A binder for this site on a sigma-70 family RNA polymerase sigma factor from Bacteroidota faced a mixed chemical problem. The target's helices presented nonpolar side chains bordered by charges and exposed backbone, so a partner had to cover a greasy surface without stranding polar groups away from water.

Target sequence: MQKQEAEIKLILEGCRKNDRRAQEVLYRMLYKFTMSTAMRYSRDEMDAADILSHAFVRIFKYIHMFDESKGTIFSWVKRIVINEGLDHIKSRNRFMDNVEIETVAEPAIDNAALDRLNADEIMTMIQKLPPATHAVFVLYAVEGYKHKEIAEALGISEGTSKWHLSEARKTLQKNIAYVNTA

Starting minibinder, 94 residues: DEDEDETEEEAEEARRRARAILRELRRQFPDDPDFNAVLVRLARAAKSPRQGLSFLESIYRKAPRMDPSERAFYAGLFQLAQGPPGGIDWDLDD

This is the structural model for those sequences.
Amino acid sequence: MQKQEAEIKLILEGCRKNDRRAQEVLYRMLYKFTMSTAMRYSRDEMDAADILSHAFVRIFKYIHMFDESKGTIFSWVKRIVINEGLDHIKSRNRFMDNVEIETVAEPAIDNAALDRLNADEIMTMIQKLPPATHAVFVLYAVEGYKHKEIAEALGISEGTSKWHLSEARKTLQKNIAYVNTA
Amino acid sequence: DEDEDETEEEAEEARRRARAILRELRRQFPDDPDFNAVLVRLARAAKSPRQGLSFLESIYRKAPRMDPSERAFYAGLFQLAQGPPGGIDWDLDD
């Protein structure tokens, strides 16, 4: 534990000096964590690689601003990867649909139907969501953002964020019902 | 979704089993903090101990065959299976 913290501190100091070897060590240490994060905002592994590439350029550019008193290197890096992932999703489509819809009948998805799905079916369903709906779902369900935080991150209203989550539920419920009957 | 009322004995048993599953998942996936965070949020948001247990049992069966990006998505989908918020405060500090 103290050994790992001392090792990370040395690696970070090298990265602040743009030492190539230190940068490679940090990249390898963070790769699994950052790749997993990037995949959640991607259509496929190539998208995730693009997100990760852009994220690490920014990580190394701004590592001198990282303040260990405000959080861990992992939490700081994760925020950068999320922002790059959201930017990647935005590049595919404009987010602002600007409509608040007050009809918030949130359908429940049957637990048994979810249990029958395999990982590939789940990933495909989520990756096929419209870009803003995809982003809202990941931020809400996986990253634990509140609707206010999602609104700030995406530049949308809280009502629009709630609407996208409702749309994700409706779309996934419909797709799950179709799979179970086909 | 016409659940029978849980007895206090059944609820306590469900809590014990759910806690055991959470400990085991944390042991099997120590390098996946995102997955563990989703599991805790899901358990706290469940309508009842029985529902929470059911979600965790499904995840426990499937998670070993998934990579980290898939595991968090799968667990996150159970948040969509819930109706309006009404979760039970679980003692998950172990």
């Amino acid at each position: 534990m103290q050994k790992q913290e001392a090792e990370i501190k040395l690696i970070l100091e090298g990265c602040r000096k743009n030492d190539r070897r230190a940068q490679e060590v940090l990249y390898r240490m963070l790769y699994k964590f950052t790749m997993s994060t990037a995949m959640r905002y991607s259509r496929d592994e190539m998208d995730a690689a693009d997100i990760l590439s852009h994220a690490f350029v920014r990580i190394f550019k701004y590592i001198h601003m990282f303040d260990e008193s405000k959080g861990t290197i992992f939490s700081w890096v994760k925020r950068i990867v999320i922002n790059e992932g959201l930017d990647h999703i935005k590049s595919r489509n404009r987010f602002m649909d600007n409509v608040e819809i007050e009809t918030v009948a949130e359908p429940a998805i049957d637990n048994a139907a979810l249990d029958r799905l395999n990982a590939d079916e789940i990933m495909t369903m989520i990756q096929k969501l419209p870009p803003a709906t995809h982003a809202v779902f990941v931020l809400y369900a996986v990253e634990g953002y509140k609707h206010k935080e999602i609104a700030e991150a995406l530049g949308i209203s809280e009502g629009t964020s709630k609407w996208h989550l409702s749309e994700a539920r409706k779309t996934l419920q419909k797709n799950i019902a179709y799979v179970n009957t086909a | 979704d016409e659940d029978e009322d849980e007895t206090e004995e059944e609820a306590e048993e469900a809590r014990r089993r759910a806690r055991a599953i959470l400990r085991e998942l944390r042991r099997q996936f120590p390098d996946d903090p995102d997955f563990n965070a989703v599991l805790v949020r899901l358990a706290r948001a469940a309508k009842s101990p029985r529902q929470g247990l059911s979600f965790l049992e499904s995840i426990y069966r499937k998670a070993p065959r998934m990579d980290p990006s898939e595991r968090a998505f799968y667990a996150g989908l159970f948040q969509l299976a819930q109706g309006p918020p009404g979760g039970i405060d679980w003692d998950l500090d172990d």

Every structure and outcome here was computed by a predictive model, and binding was never measured. A script chose the substitutions, and each design was built from and compared with the current lead, initially the starting sequence. Substituted residues always belong to the binder.

## Design 1: positions 41 and 78

Arg41 to Val was paired with Phe78 to Val. Arg41, in helix 2, had hydrogen-bonded to the backbone of target Ala141 and Val142, while Phe78, in helix 4, lay against target Asn111 and Leu114. Predicted binding was greatly reduced, and no reliable pose emerged. Valine offers neither arginine's hydrogen bonds nor phenylalanine's reach, so either substitution could have been responsible.

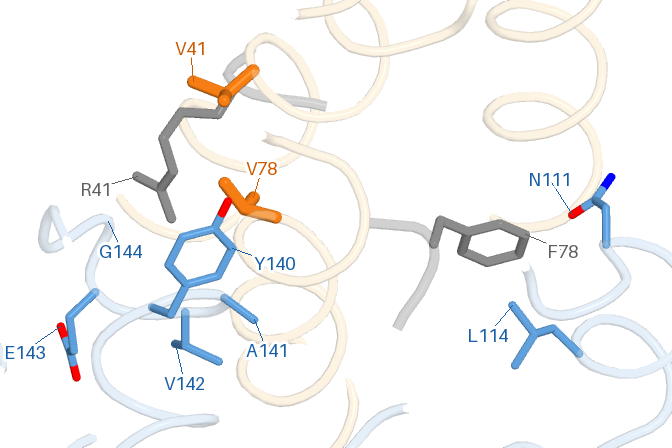
Arg41 to Val and Phe78 to Val overlaid on the lead's pose, with old side chains gray, new ones orange and target residues, including Asn111 and Val142, blue. Each close-up shows one of several predicted models, with close polar atoms joined by dashes; only those that persist from model to model count as bonds in the text.

## Design 2: positions 61, 66 and 78

This design combined Arg61 to Tyr, Met66 to Val and Phe78 to Asn. Arg61, in helix 3, had formed a salt bridge with target Asp115, the loop residue Met66 touched target Ala119, and Phe78 covered target Leu114. It ranked far lower and could not be placed confidently. Lost charge pairing and lost nonpolar cover were both plausible causes.

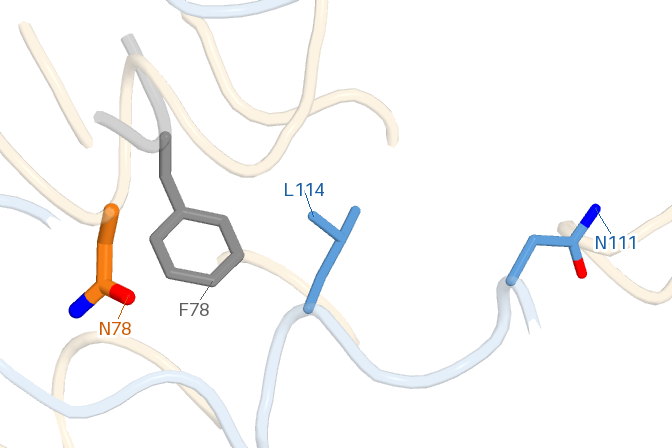
Phe78 to Asn beside target Asn111 and Leu114.

## Design 3: positions 38, 41 and 69

Val38 to Leu and Arg41 to Ile altered two contacts with target Val142, while Ser69 to Phe enlarged a helix 4 residue beside target Met39. The predicted loss was large. With the pose uncertain, missing arginine hydrogen bonds and crowding by larger side chains could only be suspected.

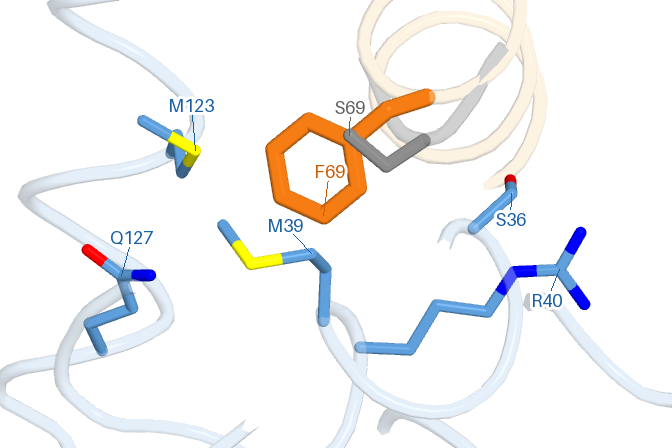
Ser69 to Phe near target Ser36, Met39 and Arg40.

## Design 4: positions 70 and 76

Glu70 to Trp and Gly76 to Ile both fell in helix 4. Glu70 had rested on target Ala119 and Met123, and Gly76 grazed target Phe137 and Ala141. The pair was predicted to weaken binding sharply. No dependable pose resulted, perhaps because the added bulk kept the helix from seating.

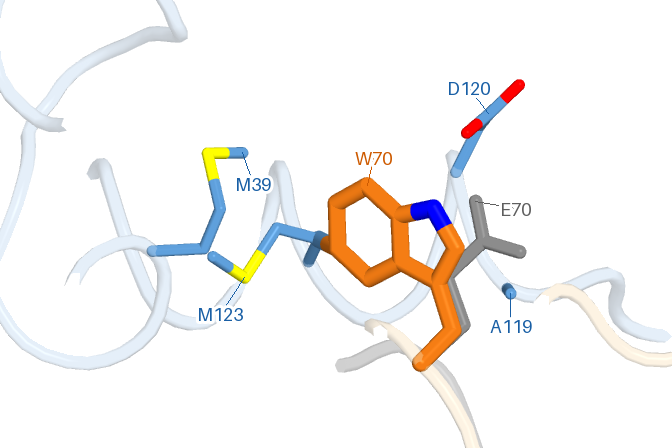
Glu70 to Trp near target Ala119 and Met123.

## Design 5: position 34

Asp34 to Ala changed a helix 2 residue that formed salt bridges with target Arg40 and Lys78 but also sat near the like-charged target Glu143. Predicted binding was reduced, and the pose became uncertain. This single substitution suggested that the salt bridges outweighed any repulsion.

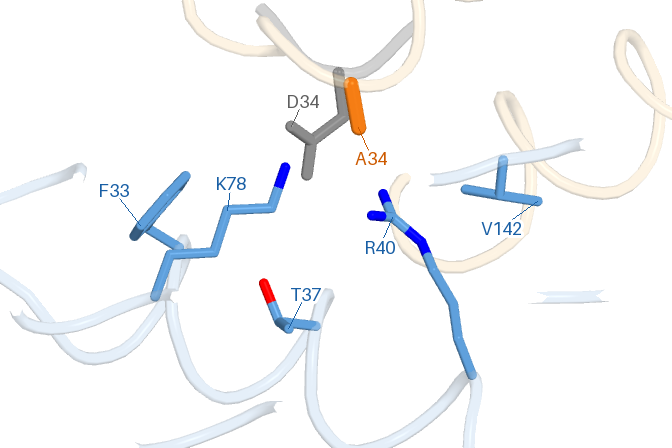
Asp34 to Ala overlaid on the lead's pose, near target Arg40 and Lys78.

## Design 6: positions 41 and 70

Arg41 to Leu replaced the hydrogen-bond donor to target Ala141 and Val142, and Glu70 to Ile changed the contact with target Ala119 and Met123. The design ranked lower, with no trustworthy placement. Leucine's side chain cannot bond to backbone carbonyls, a possible cost that could not be separated from that of Ile70.

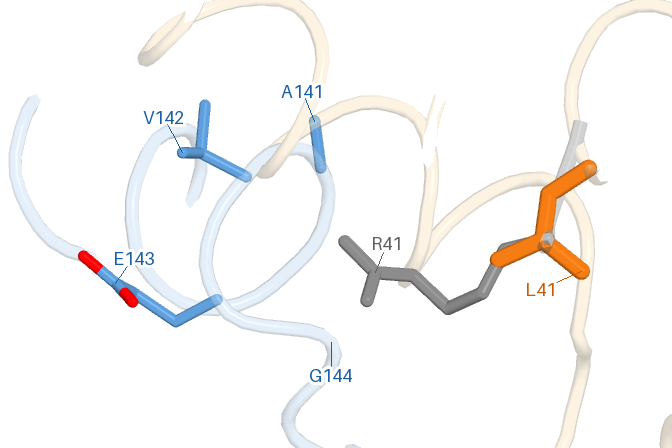
Arg41 to Leu overlaid on the lead's pose, beside target Ala141 through Gly144.

## Design 7: positions 38 and 74

Val38 to Phe came with Tyr74 to Asn. The original residues had leaned on target Val142 and Ile122, respectively. A large predicted loss followed, and the new contacts were unresolved. Phenylalanine may have been too bulky, or asparagine too short and polar to cover an isoleucine.

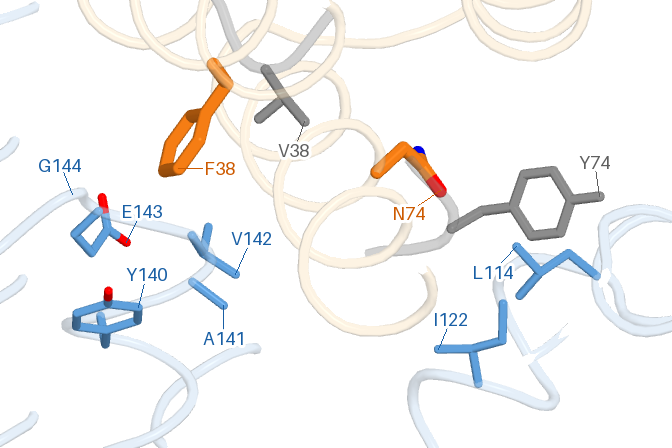
Val38 to Phe and Tyr74 to Asn, with target Val142 and Ile122.

## Design 8: positions 62, 76 and 77

The substitutions were Lys62 to Val, Gly76 to Pro and Leu77 to Met. Lys62 had hydrogen-bonded to the backbone of target Asp115 and Leu117, Gly76 skimmed target Ala141, and Leu77 nestled among target Leu114, Ile122 and Phe137. Predicted binding fell steeply, leaving no credible pose. Proline may have distorted helix 4, and valine could not replace the lysine's bonds.

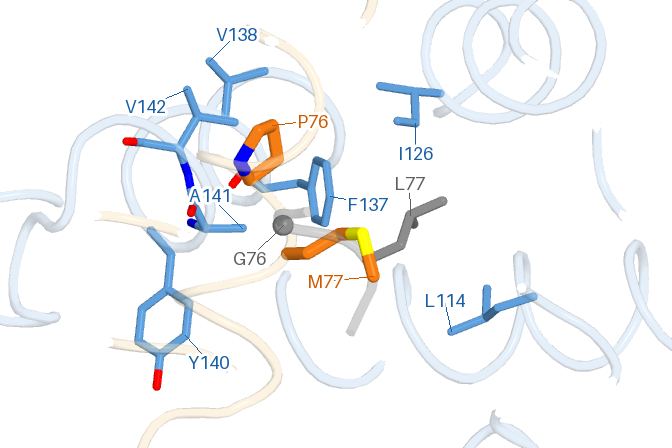
Leu77 to Met and Gly76 to Pro overlaid on the lead's pose, near target Leu114, Phe137 and Ala141.

## Design 9: positions 34, 62 and 79

Asp34 to Val, Lys62 to Arg and Gln79 to His came together. Asp34 had paired with target Arg40 and Lys78, Lys62 bonded to target backbone, and Gln79 brushed target Tyr140, Ala141 and Arg169. The design ranked far lower, its pose unsettled. As in design 5, losing the carboxylate probably contributed.

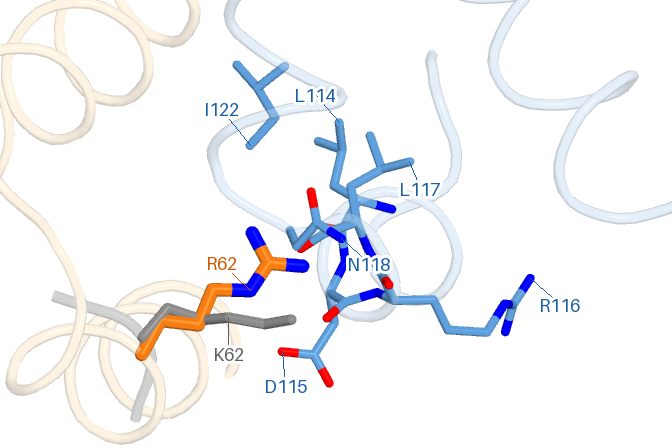
Lys62 to Arg overlaid on the lead's pose, near target Asp115 and Leu117.

## Design 10: position 55

Phe55 to His exchanged a helix 3 ring that lay against target Asn111. Predicted binding was improved, and this design became the current lead. His55 hydrogen-bonded to that asparagine, suggesting that its polar amide was poorly matched by a large hydrocarbon ring at this position.

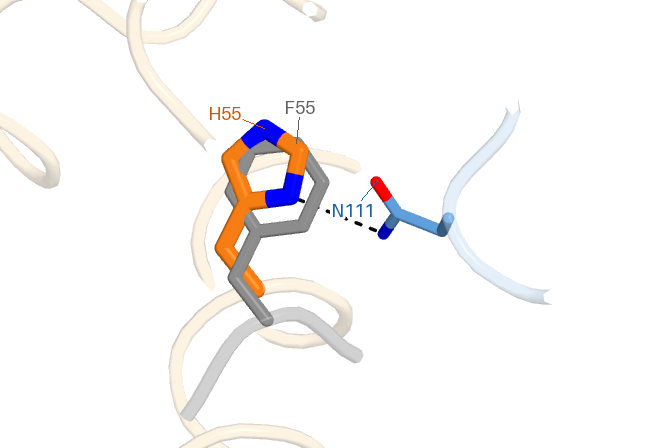
Phe55 to His beside target Asn111.

## Design 11: positions 51 and 69

Gln51 to Arg accompanied Ser69 to Thr. Gln51, in helix 3, had no persistent target contact, whereas Ser69 touched target Ser36 and Met39. The result was a predicted gain, and both substitutions were carried forward.

Thr69 hydrogen-bonded to the backbone of target Ser36 and contacted target Met39, Arg40 and Met123, while Arg51 found no steady partner. Elsewhere, binder Leu80 reached target Ala168, although binder Pro68 and Phe73 lost contacts with target Arg40 and Val142, respectively. Threonine's extra methyl group may have improved the fit, but it was never tested alone.

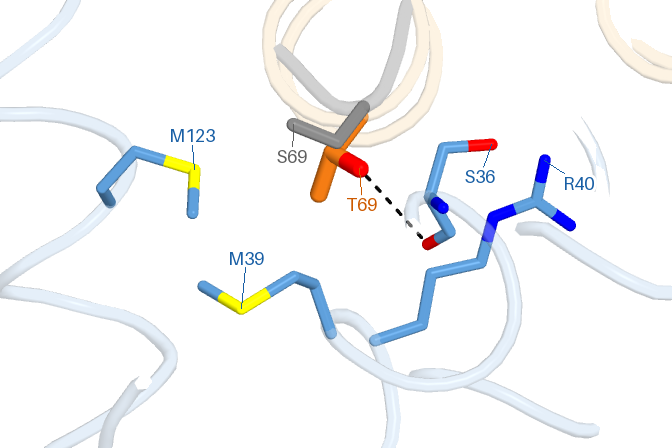
Ser69 to Thr among target Ser36, Met39, Arg40 and Met123.

## Design 12: position 77

Leu77 to Gln changed a residue surrounded by target Leu114, Ile122, Phe137 and Leu172. It was predicted to weaken binding greatly, and no reliable pose remained. Since the two side chains are similar in size, polarity was the likely cause: an amide buried among hydrocarbons gives up water without gaining hydrogen bonds.

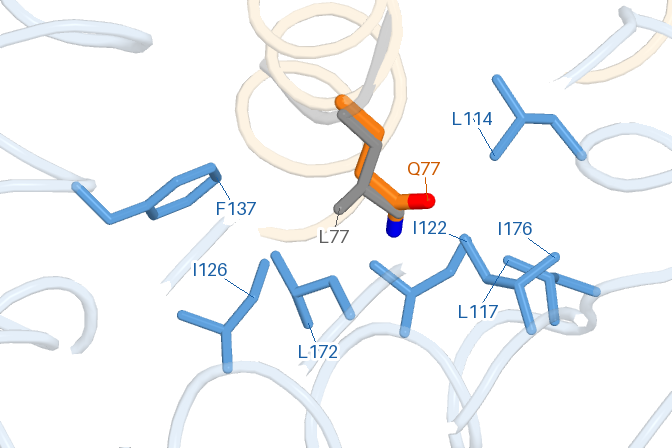
Leu77 to Gln overlaid on the lead's pose, among target Leu114, Ile122, Phe137 and Leu172.

## Design 13: positions 43, 55 and 79

This design carried Ala43 to Leu, His55 to Ala and Gln79 to Val. Ala43, in helix 2, had no regular target partner, His55 bonded to target Asn111, and Gln79 rested on target Ala141. It ranked higher and became the current lead.

Leu43 made no lasting target contact, Ala55 only grazed target Asn111, and Val79 stayed on target Ala141. Binder Ser54 and Tyr74 lost hydrogen bonds to target Asn111 and Asp115, respectively, while the backbone of binder Arg51 gained one to that asparagine. Nonpolar valine may have suited its alanine neighbour, but the contacts did not clearly explain the gain. The His55 bond was evidently dispensable in this combination.

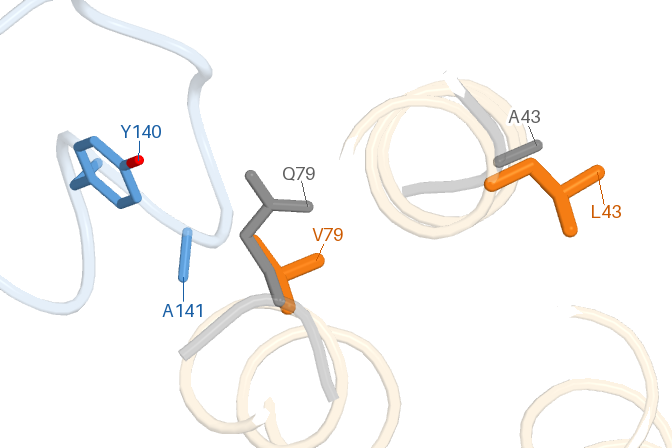
Gln79 to Val and Ala43 to Leu, with target Tyr140 and Ala141.

## Design 14: positions 70, 73 and 80

Glu70 to Pro, Phe73 to Trp and Leu80 to Phe ran along helix 4. Glu70 had touched target Ala119 and Met123; Phe73, target Arg40, Met123, Ile126 and Val138; and Leu80, a patch including target Phe137, Leu165 and Leu172. Predicted binding was reduced.

Pro70 kept the same neighbours, Trp73 traded target Val138 for Gln127 and Phe137, and Phe80 added target Tyr140. Broader contact thus did not ensure a higher rank. Proline may have strained the helix, or the larger rings may have fitted awkwardly.

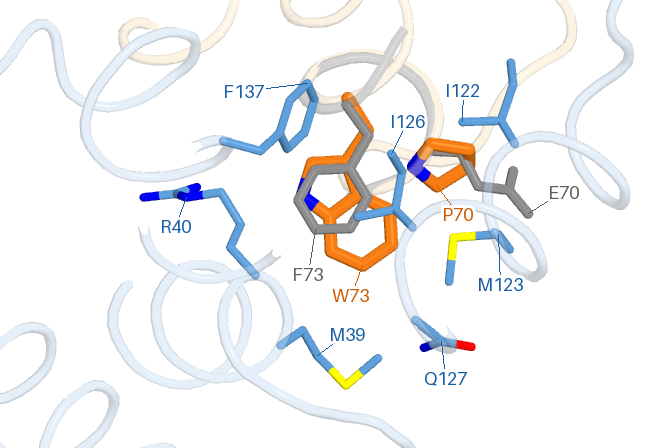
Phe73 to Trp and Glu70 to Pro near target Met123, Ile126 and Phe137.

## Design 15: positions 54, 76 and 77

Ser54 to Thr was joined by Gly76 to Val and Leu77 to Trp. Ser54 had scarcely reached target Asn111, Gly76 skimmed target Phe137 and Ala141, and Leu77 sat among target Ile122, Ile126, Phe137 and Leu172. The predicted loss was large.

Thr54 hydrogen-bonded to target Asn111, Val76 pressed against target Phe137, Ala141 and Val142, and Trp77 added target Leu114 and Met125. However, binder Val38, Val79 and Leu80 lost contact with target Val142, Ala141 and Ala168, respectively, suggesting that the extra bulk displaced neighbouring parts of the interface.

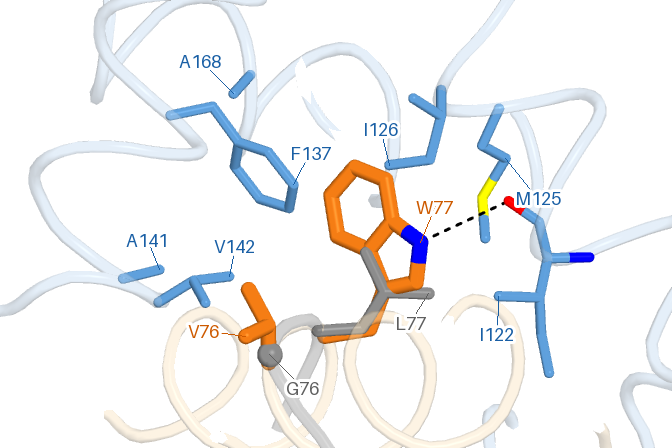
Leu77 to Trp and Gly76 to Val near target Ile122, Phe137 and Ala141.

## What the predictions favored

Design 13 was the best overall, ranking far above the start with a confidently modelled interface. It differed from the start by Ala43 to Leu, Gln51 to Arg, Phe55 to Ala, Ser69 to Thr and Gln79 to Val.

Final sequence: DEDEDETEEEAEEARRRARAILRELRRQFPDDPDFNAVLVRLLRAAKSPRRGLSALESIYRKAPRMDPTERAFYAGLFVLAQGPPGGIDWDLDD

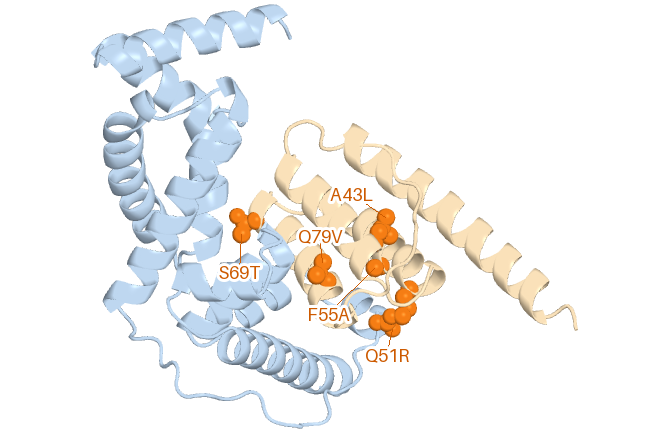
The final complex, with the target pale blue, the binder pale orange and side chains differing from the start as orange spheres.

The predictions favored a nonpolar face on binder helix 4, with Phe73, Leu77 and Leu80 covering the surface around target Ile126, Phe137 and Leu172, flanked by binder Thr69, Tyr74, Phe78 and Val79. Around it they favored matched polar partners: binder Asp34 for target Arg40 and Lys78, binder Arg61 for target Asp115, and the long donors Arg41 and Lys62 of the binder for target backbone.

Single substitutions gave the firmest evidence, favoring leucine over a polar amide at binder position 77, a carboxylate at 34, and histidine over phenylalanine at 55, where alanine also served in combination. More tentatively, the combined substitutions argued against nonpolar replacements for Arg41, shrinking Tyr74 or Phe78, proline in helix 4, and added bulk at Val38, Gly76 or Leu77.